Q: A phenylalanine sits one place from the end of the target, Immunity protein 30 domain-containing protein from Bacillales, and a helical minibinder of 64 residues is modelled against it.

The target is: MDINEIENLPDRIPTLISMFQNALDQFKNNKIEKDSFLLILSQLTDRQVMTYELLRSDIRNDIDRTLSRLWNTDSYDEVDIILSIVVNLGLEICFNKIKESLEYYKDIDKSILDEIQETIDEVGENISNPYYSLEKFK

The starting binder is: MEELLREFAREVLRDLEEKLGSPSPAKRALAETYSPEAIVKLFAERFGVEDEEEVYEALKRVLQ

Folding the sequences together gives this model.
């Protein structure tokens, strides 16, 4: 499945598990490069969040470990896309690593620093529940 | 059901508008969670509707 097929999926897809697994397998087997992988994950994540369901924990944990290895503070585009995925899938380990980046990385570009800090401030203690802002409507 | 659903959807979407204030990269992730499926599931839970598909079809009519 490519990016165009992902964008055209119906709004009520029950689960995207096999698509996430395929993206992870392609990346781990060097079938796609990091930039393509992050873009595919971002599109799948957008579709997953629209289901109002948390992605199955084994797949989330695999993504969490993978993004933790890819995390860096050198590229605004990579920071932006990883932050979006981490927040929308509730990736706790990667989010904690991101917060630690502010403590021991020096000389982070201001635009990157501001986006990381803004994301941390907005999420607060709620990383494990991507839908926390909707809880009041229950 | 449709009038109650319309008022509920309006309330949810107003909450998003209040939270966005001015757009920023950090707010994009939040906006994605305020989806039609979220509205359907929240409404069905709050008002005790068992048939989510019925709510979804009603929501499509209300939002047109």
């Amino acid at each position: 499945m490519d990016i165009n097929e992902i964008e055209n999926l119906p709004d009520r897809i029950p689960t995207l598990i096999s698509m996430f697994q395929n993206a992870l397998d392609q990346f781990k087997n060097n079938k796609i490069e990091k930039d393509s992988f992050l873009l595919i994950l971002s599109q799948l994540t957008d579709r997953q969040v629209m289901t109002y369901e948390l992605l199955r924990s084994d797949i989330r944990n695999d993504i969490d470990r993978t993004l933790s290895r890819l995390w860096n503070t050198d590229s605004y585009d990579e920071v932006d896309i990883i932050l979006s995925i981490v927040v929308n899938l509730g990736l706790e380990i990667c989010f904690n690593k991101i917060k630690e980046s502010l403590e021991y990385y020096k000389d982070i570009d201001k635009s990157i620093l501001d986006e990381i800090q803004e994301t941390i401030d907005e999420v607060g203690e709620n990383i494990s529940n991507p839908y926390y802002s909707l809880e009041k409507f229950k | 059901m449709e009038e109650l659903l319309r008022e509920f959807a309006r309330e949810v979407l107003r909450d998003l508008e209040e939270k966005l204030g001015s757009p920023s990269p950090a707010k994009r992730a939040l906006a994605e969670t305020y989806s039609p499926e979220a509205i359907v599931k929240l409404f069905a839970e709050r008002f005790g509707v068992e048939d989510e598909e019925e709510v979804y079809e009603a929501l499509k009519r209300v939002l047109q």

How do they meet?

A: The binder's first and third helices surround that residue, target Phe137, while its second helix lies along an acidic patch including target Glu115, Glu118 and Glu122. All structures and effects on binding here are a model's presumably reasonable guesses, not measurements. Each mutant is made from and compared with the template, the best design so far.

Q: Binder Pro25 opens the second helix, against target Glu115. What happens to binding if we go with Pro25 to Ile?

A: It is predicted to get much weaker, and no reliable pose emerges. Proline's ring restricts the backbone, which may help set the start of this helix.

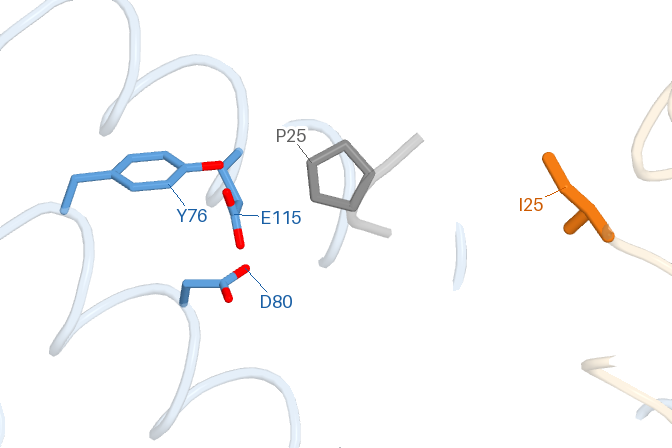
Pro25 to Ile overlaid on the template's pose, with the old side chain gray, the new one orange, and target Tyr76, Asp80 and Glu115 blue. Here and below, any dashes link polar atoms that lie close in one sampled model; the text counts only contacts that most of the models share.

Q: Binder Ser35, in a loop, touches target Met50 and hydrogen-bonds to its backbone. Is Ser35 to Tyr better, worse or the same for binding?

A: Worse, by prediction, with an uncertain placement. Tyrosine's hydroxyl probably reaches too far to keep serine's close hydrogen bond.

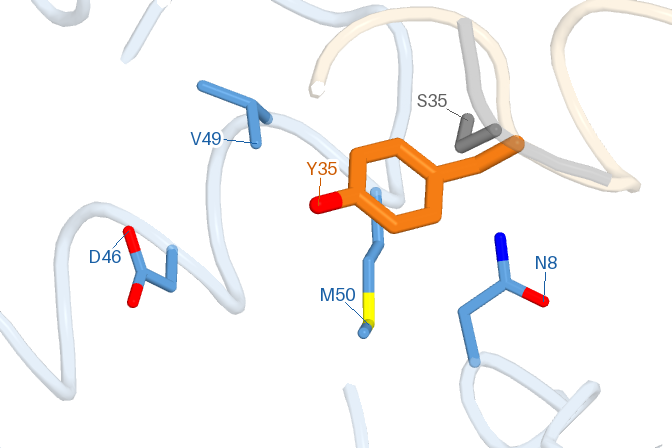
Ser35 to Tyr, with target Asp46, Val49 and Met50.

Q: Binder Glu11, in the first helix, rests against target Phe137. How does Glu11 to His rate?

A: Very harmful to predicted binding, most likely. The model cannot place the mutant confidently, and the old contact alone does not explain so large a loss.

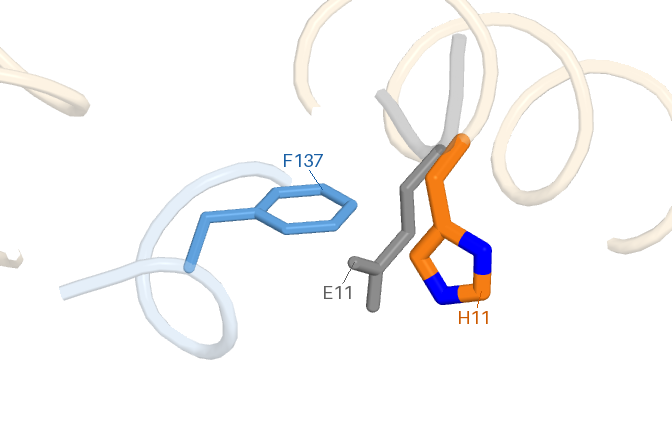
Glu11 to His overlaid on the template's pose, beside target Phe137.

Q: Binder Arg46, in the third helix, only grazes target Phe137 and Lys138. Is Arg46 to Trp bad news?

A: Yes, predicted binding suffers badly, and the pose becomes unreliable. Arginine's positive charge may suit the end of the target's last helix, where backbone oxygens are exposed.

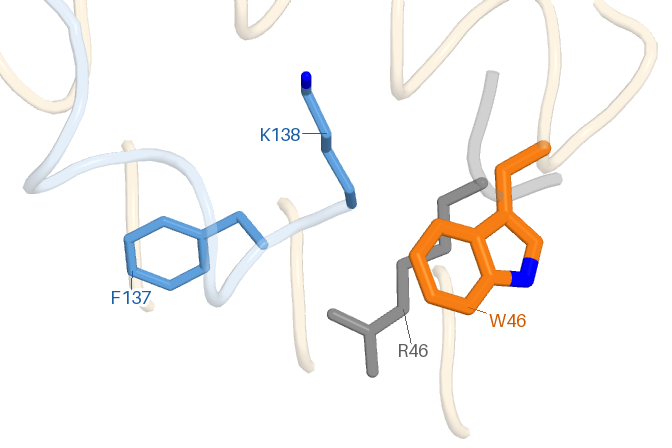
Arg46 to Trp overlaid on the template's pose, near target Phe137 and Lys138.

Q: At that same light contact, what happens with Arg46 to Glu?

A: Binding is expected to get much weaker, again without a dependable pose. Both an aromatic and an acid fare poorly, which fits a role for the positive charge.

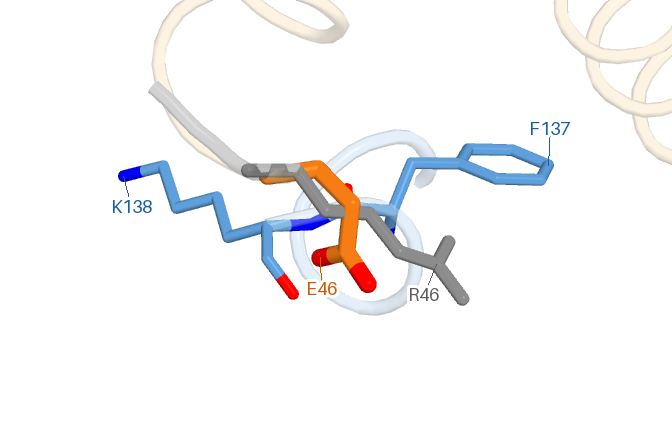
Arg46 to Glu overlaid on the template's pose, near target Phe137 and Lys138.

Q: Binder Glu37, early in the third helix, touches target Thr51 and forms a salt bridge with target Arg12. Is Glu37 to Ile better, worse or the same?

A: Far better in the prediction, and this mutant becomes the template. Ile37 keeps the Thr51 contact, gives up Arg12, and the pose shifts. Binder Glu32 now meets target Met50, while binder Thr33 leaves target Val49. Salt bridges from binder Lys41 to target Glu53 and from binder Glu53 to target Arg12 also go. A nonpolar side chain beside Thr51 seems worth more than these charge pairs, perhaps because water competes for them.

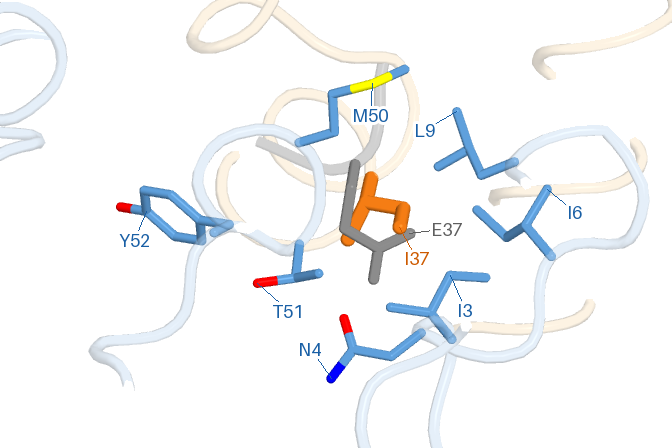
Glu37 to Ile, with target Ile6, Leu9, Met50, Thr51 and Tyr52.

Q: In this template, binder Pro25 touches target Leu83 as well as Glu115. Rate Pro25 to Ile here.

A: Most likely very harmful, the model suggests, and it finds no convincing pose. Even with a leucine nearby, nonpolar bulk apparently cannot substitute for proline's shape.

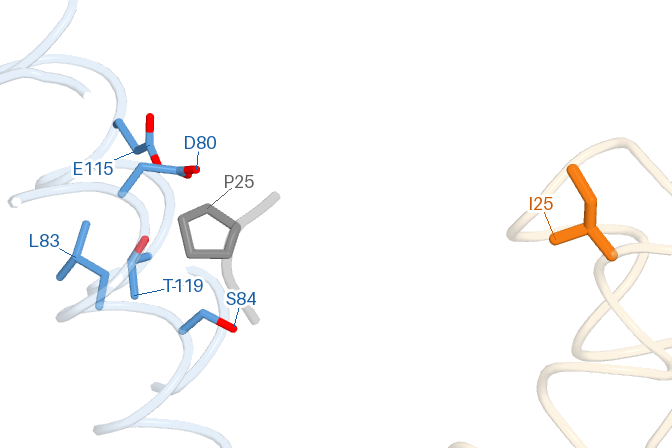
Pro25 to Ile overlaid on the template's pose, near target Leu83, Ser84 and Glu115.

Q: Binder Glu32, in the second helix, touches target Met50 and lies near the like charge of target Asp46. Is Glu32 to Trp bad news?

A: Yes, modelled binding suffers. Trp32 lies against target Asp46, Val49 and Met50, and binder Lys19 reaches target Ser133, but binder Tyr34 loses its hydrogen bond to that serine. The large ring may disturb the neighbouring fit enough to outweigh removing the repulsion.

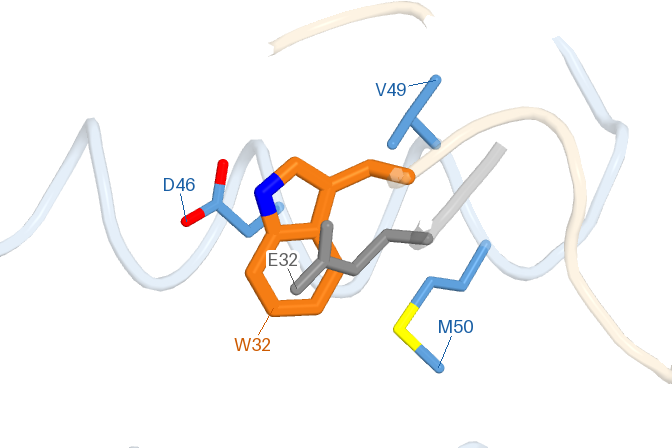
Glu32 to Trp, with target Asp46, Val49 and Met50.

Q: Binder Tyr56, in the fourth helix, leans on target Ile3. What happens if we go with Tyr56 to Phe?

A: Nothing really; predicted binding is roughly unchanged, so the template keeps tyrosine. Phe56 meets target Ile6 and Glu7, binder Pro36 reaches target Met1 and Ile6, and binder Lys60 takes over at Ile3. These contacts near the target's N-terminus seem to add little.

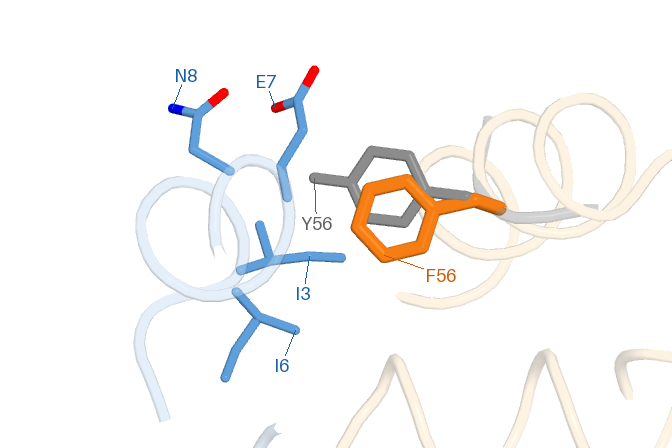
Tyr56 to Phe, with target Ile3, Ile6 and Glu7.

Q: Binder Ile37 sits against target Thr51. Is Ile37 to His better, worse or the same?

A: Far worse, as computed. His37 touches target Leu9 and Thr51, binder Thr33 regains target Val49, and binder Glu32 leaves target Met50. Histidine is polar, like the original glutamate, so this spot probably prefers an aliphatic side chain.

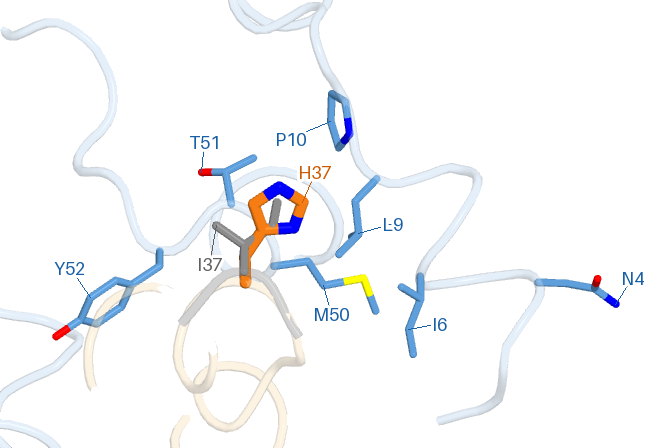
Ile37 to His, with target Leu9, Met50, Thr51 and Tyr52.

Q: Back at binder Pro25, beside target Leu83 and Glu115, how does Pro25 to Lys rate?

A: Very harmful to expected binding, with no trustworthy pose. Lysine could in principle pair with the nearby acids, but that apparently does not make up for losing the ring.

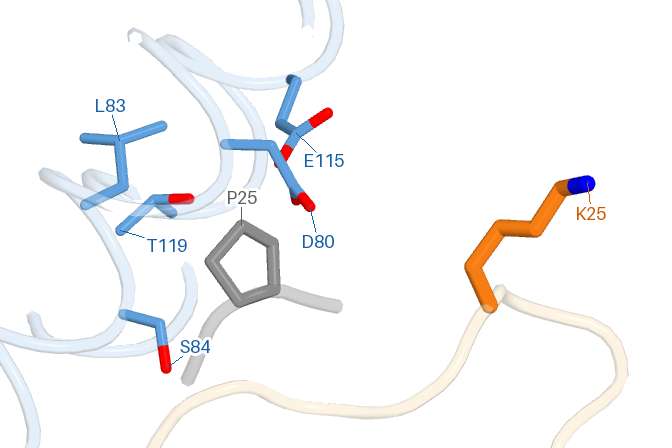
Pro25 to Lys overlaid on the template's pose, near target Asp80, Leu83 and Glu115.

Q: With those same neighbours, is Pro25 to Ala bad news?

A: Yes, predicted binding drops sharply, and the placement is uncertain. Alanine is small and suits helices, so crowding is an unlikely cause, which points again to proline's rigidity.

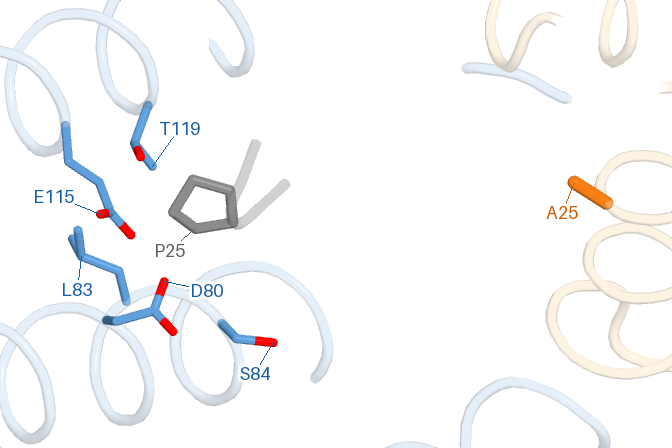
Pro25 to Ala overlaid on the template's pose, near target Leu83 and Glu115.

Q: Binder Asp15, in the first helix, touches target Lys136 and Phe137, forming a salt bridge with the lysine. What happens with Asp15 to Glu?

A: Predicted binding improves, and the replacement joins Ile37 in the template. Glu15 keeps the same contacts. Elsewhere, binder Ser24 gains a hydrogen bond to target Glu118, binder Ala26 and Ala29 meet target Thr119 and Ser84 respectively, and binder Lys19 escapes the like charge of Lys136. Binder Arg28 loses its salt bridge to target Asp80, and binder Glu32 leaves target Met50. The longer side chain may hold its salt bridge while letting the second helix settle.

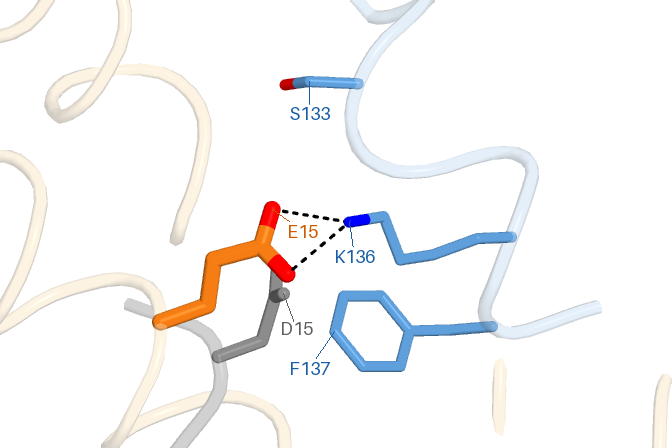
Asp15 to Glu, with target Ser133, Lys136 and Phe137.

Q: Binder Arg46 now hydrogen-bonds to the backbone of target Phe137 and touches target Lys138. Is Arg46 to Asp better, worse or the same?

A: Far worse, by prediction, with no settled pose. Aspartate is short, negative and unable to donate that hydrogen bond, which probably makes it a poor partner for the target's end.

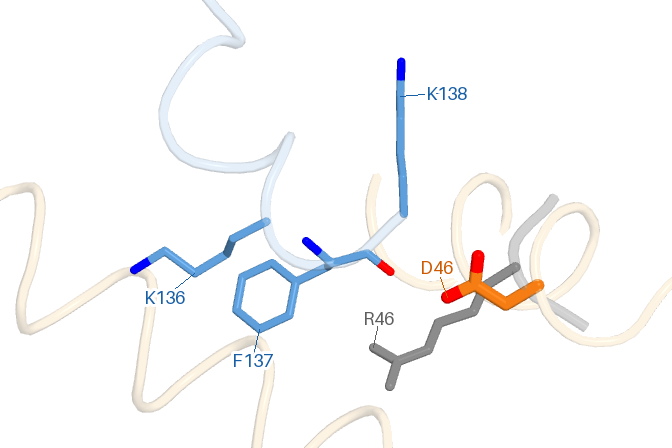
Arg46 to Asp overlaid on the template's pose, near target Lys136, Phe137 and Lys138.

Q: With Glu15 in place, binder Pro25 rests on target Glu115. Rate Pro25 to Ile in this setting.

A: Very harmful, the prediction suggests, and again the mutant has no reliable placement. The gains elsewhere do not seem to relax the preference for proline.

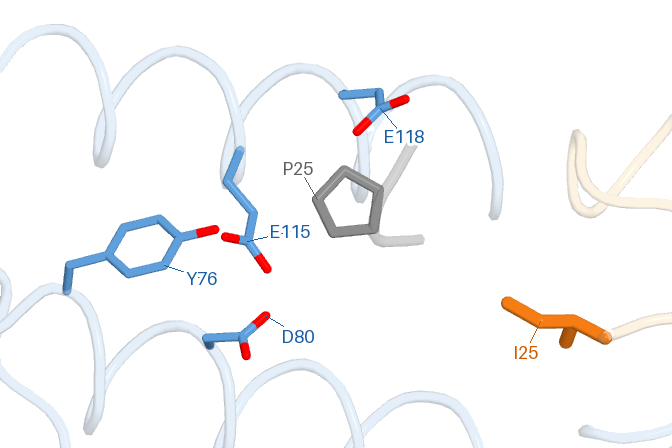
Pro25 to Ile overlaid on the template's pose, near target Tyr76, Glu115 and Glu118.

Q: Binder Pro36 begins the third helix and has no steady contact with the target. Is Pro36 to Gln bad news?

A: Yes, computed binding suffers greatly. Gln36 makes no steady contact either, but the pose shifts. Binder Glu15, Leu16 and Leu20 gain target Leu134, Met50 and Asp46 respectively, while binder Ser24, Pro25 and Ala26 lose target Glu118, Glu115 and Thr119. This proline may act indirectly, by holding the helices in position.

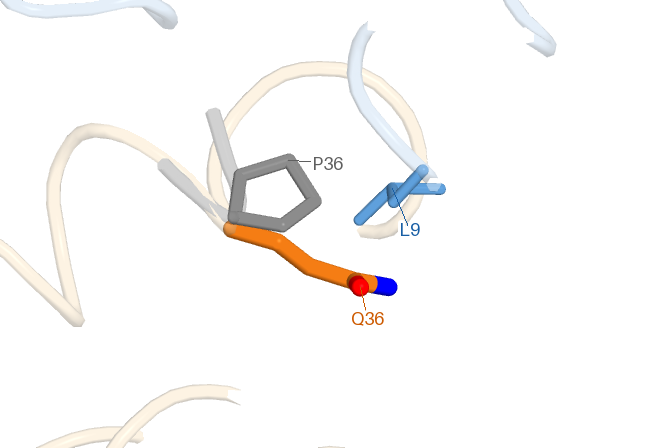
Pro36 to Gln, with the old binder overlaid on the new pose and target Leu9 shown.

Q: Which design comes out best overall?

A: The one carrying Glu37 to Ile and Asp15 to Glu, predicted to bind far better than the start, with a confidently modelled interface.

Its sequence is: MEELLREFAREVLRELEEKLGSPSPAKRALAETYSPIAIVKLFAERFGVEDEEEVYEALKRVLQ

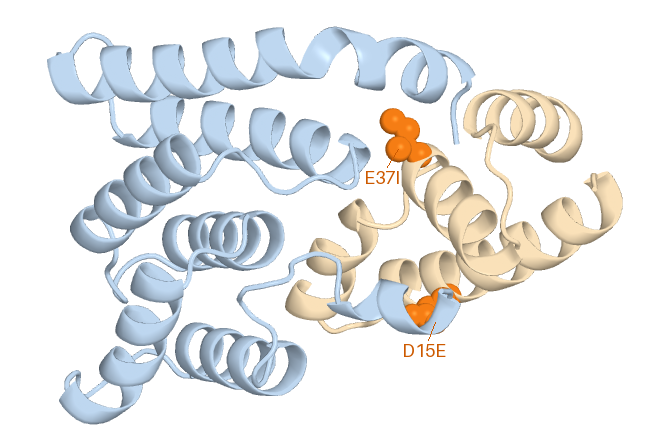
The whole final complex, with the target pale blue, the binder pale orange, and binder Ile37 and Glu15 as orange spheres.

Q: So what does this target want from a binder?

A: The predictions favor an aliphatic side chain at binder position 37, against target Thr51, and glutamate over aspartate at 15, paired with target Lys136. They favor keeping Ser35 and Arg46, which hydrogen-bond to the target's backbone, and the helix-starting prolines at 25 and 36.

In the model, nonpolar binder Phe8, Val12 and Leu42 surround target Phe137, binder Ala38, Lys41 and Leu42 cover target Tyr52, and small Ala26 and Ala29 seat the second helix, though no replacement tests these.

The predictions argue against large aromatics at 32, 35 or 46, acids at 46, histidine at 11, and polar side chains at 37. They also caution against treating a residue as free to change because it hardly touches the target.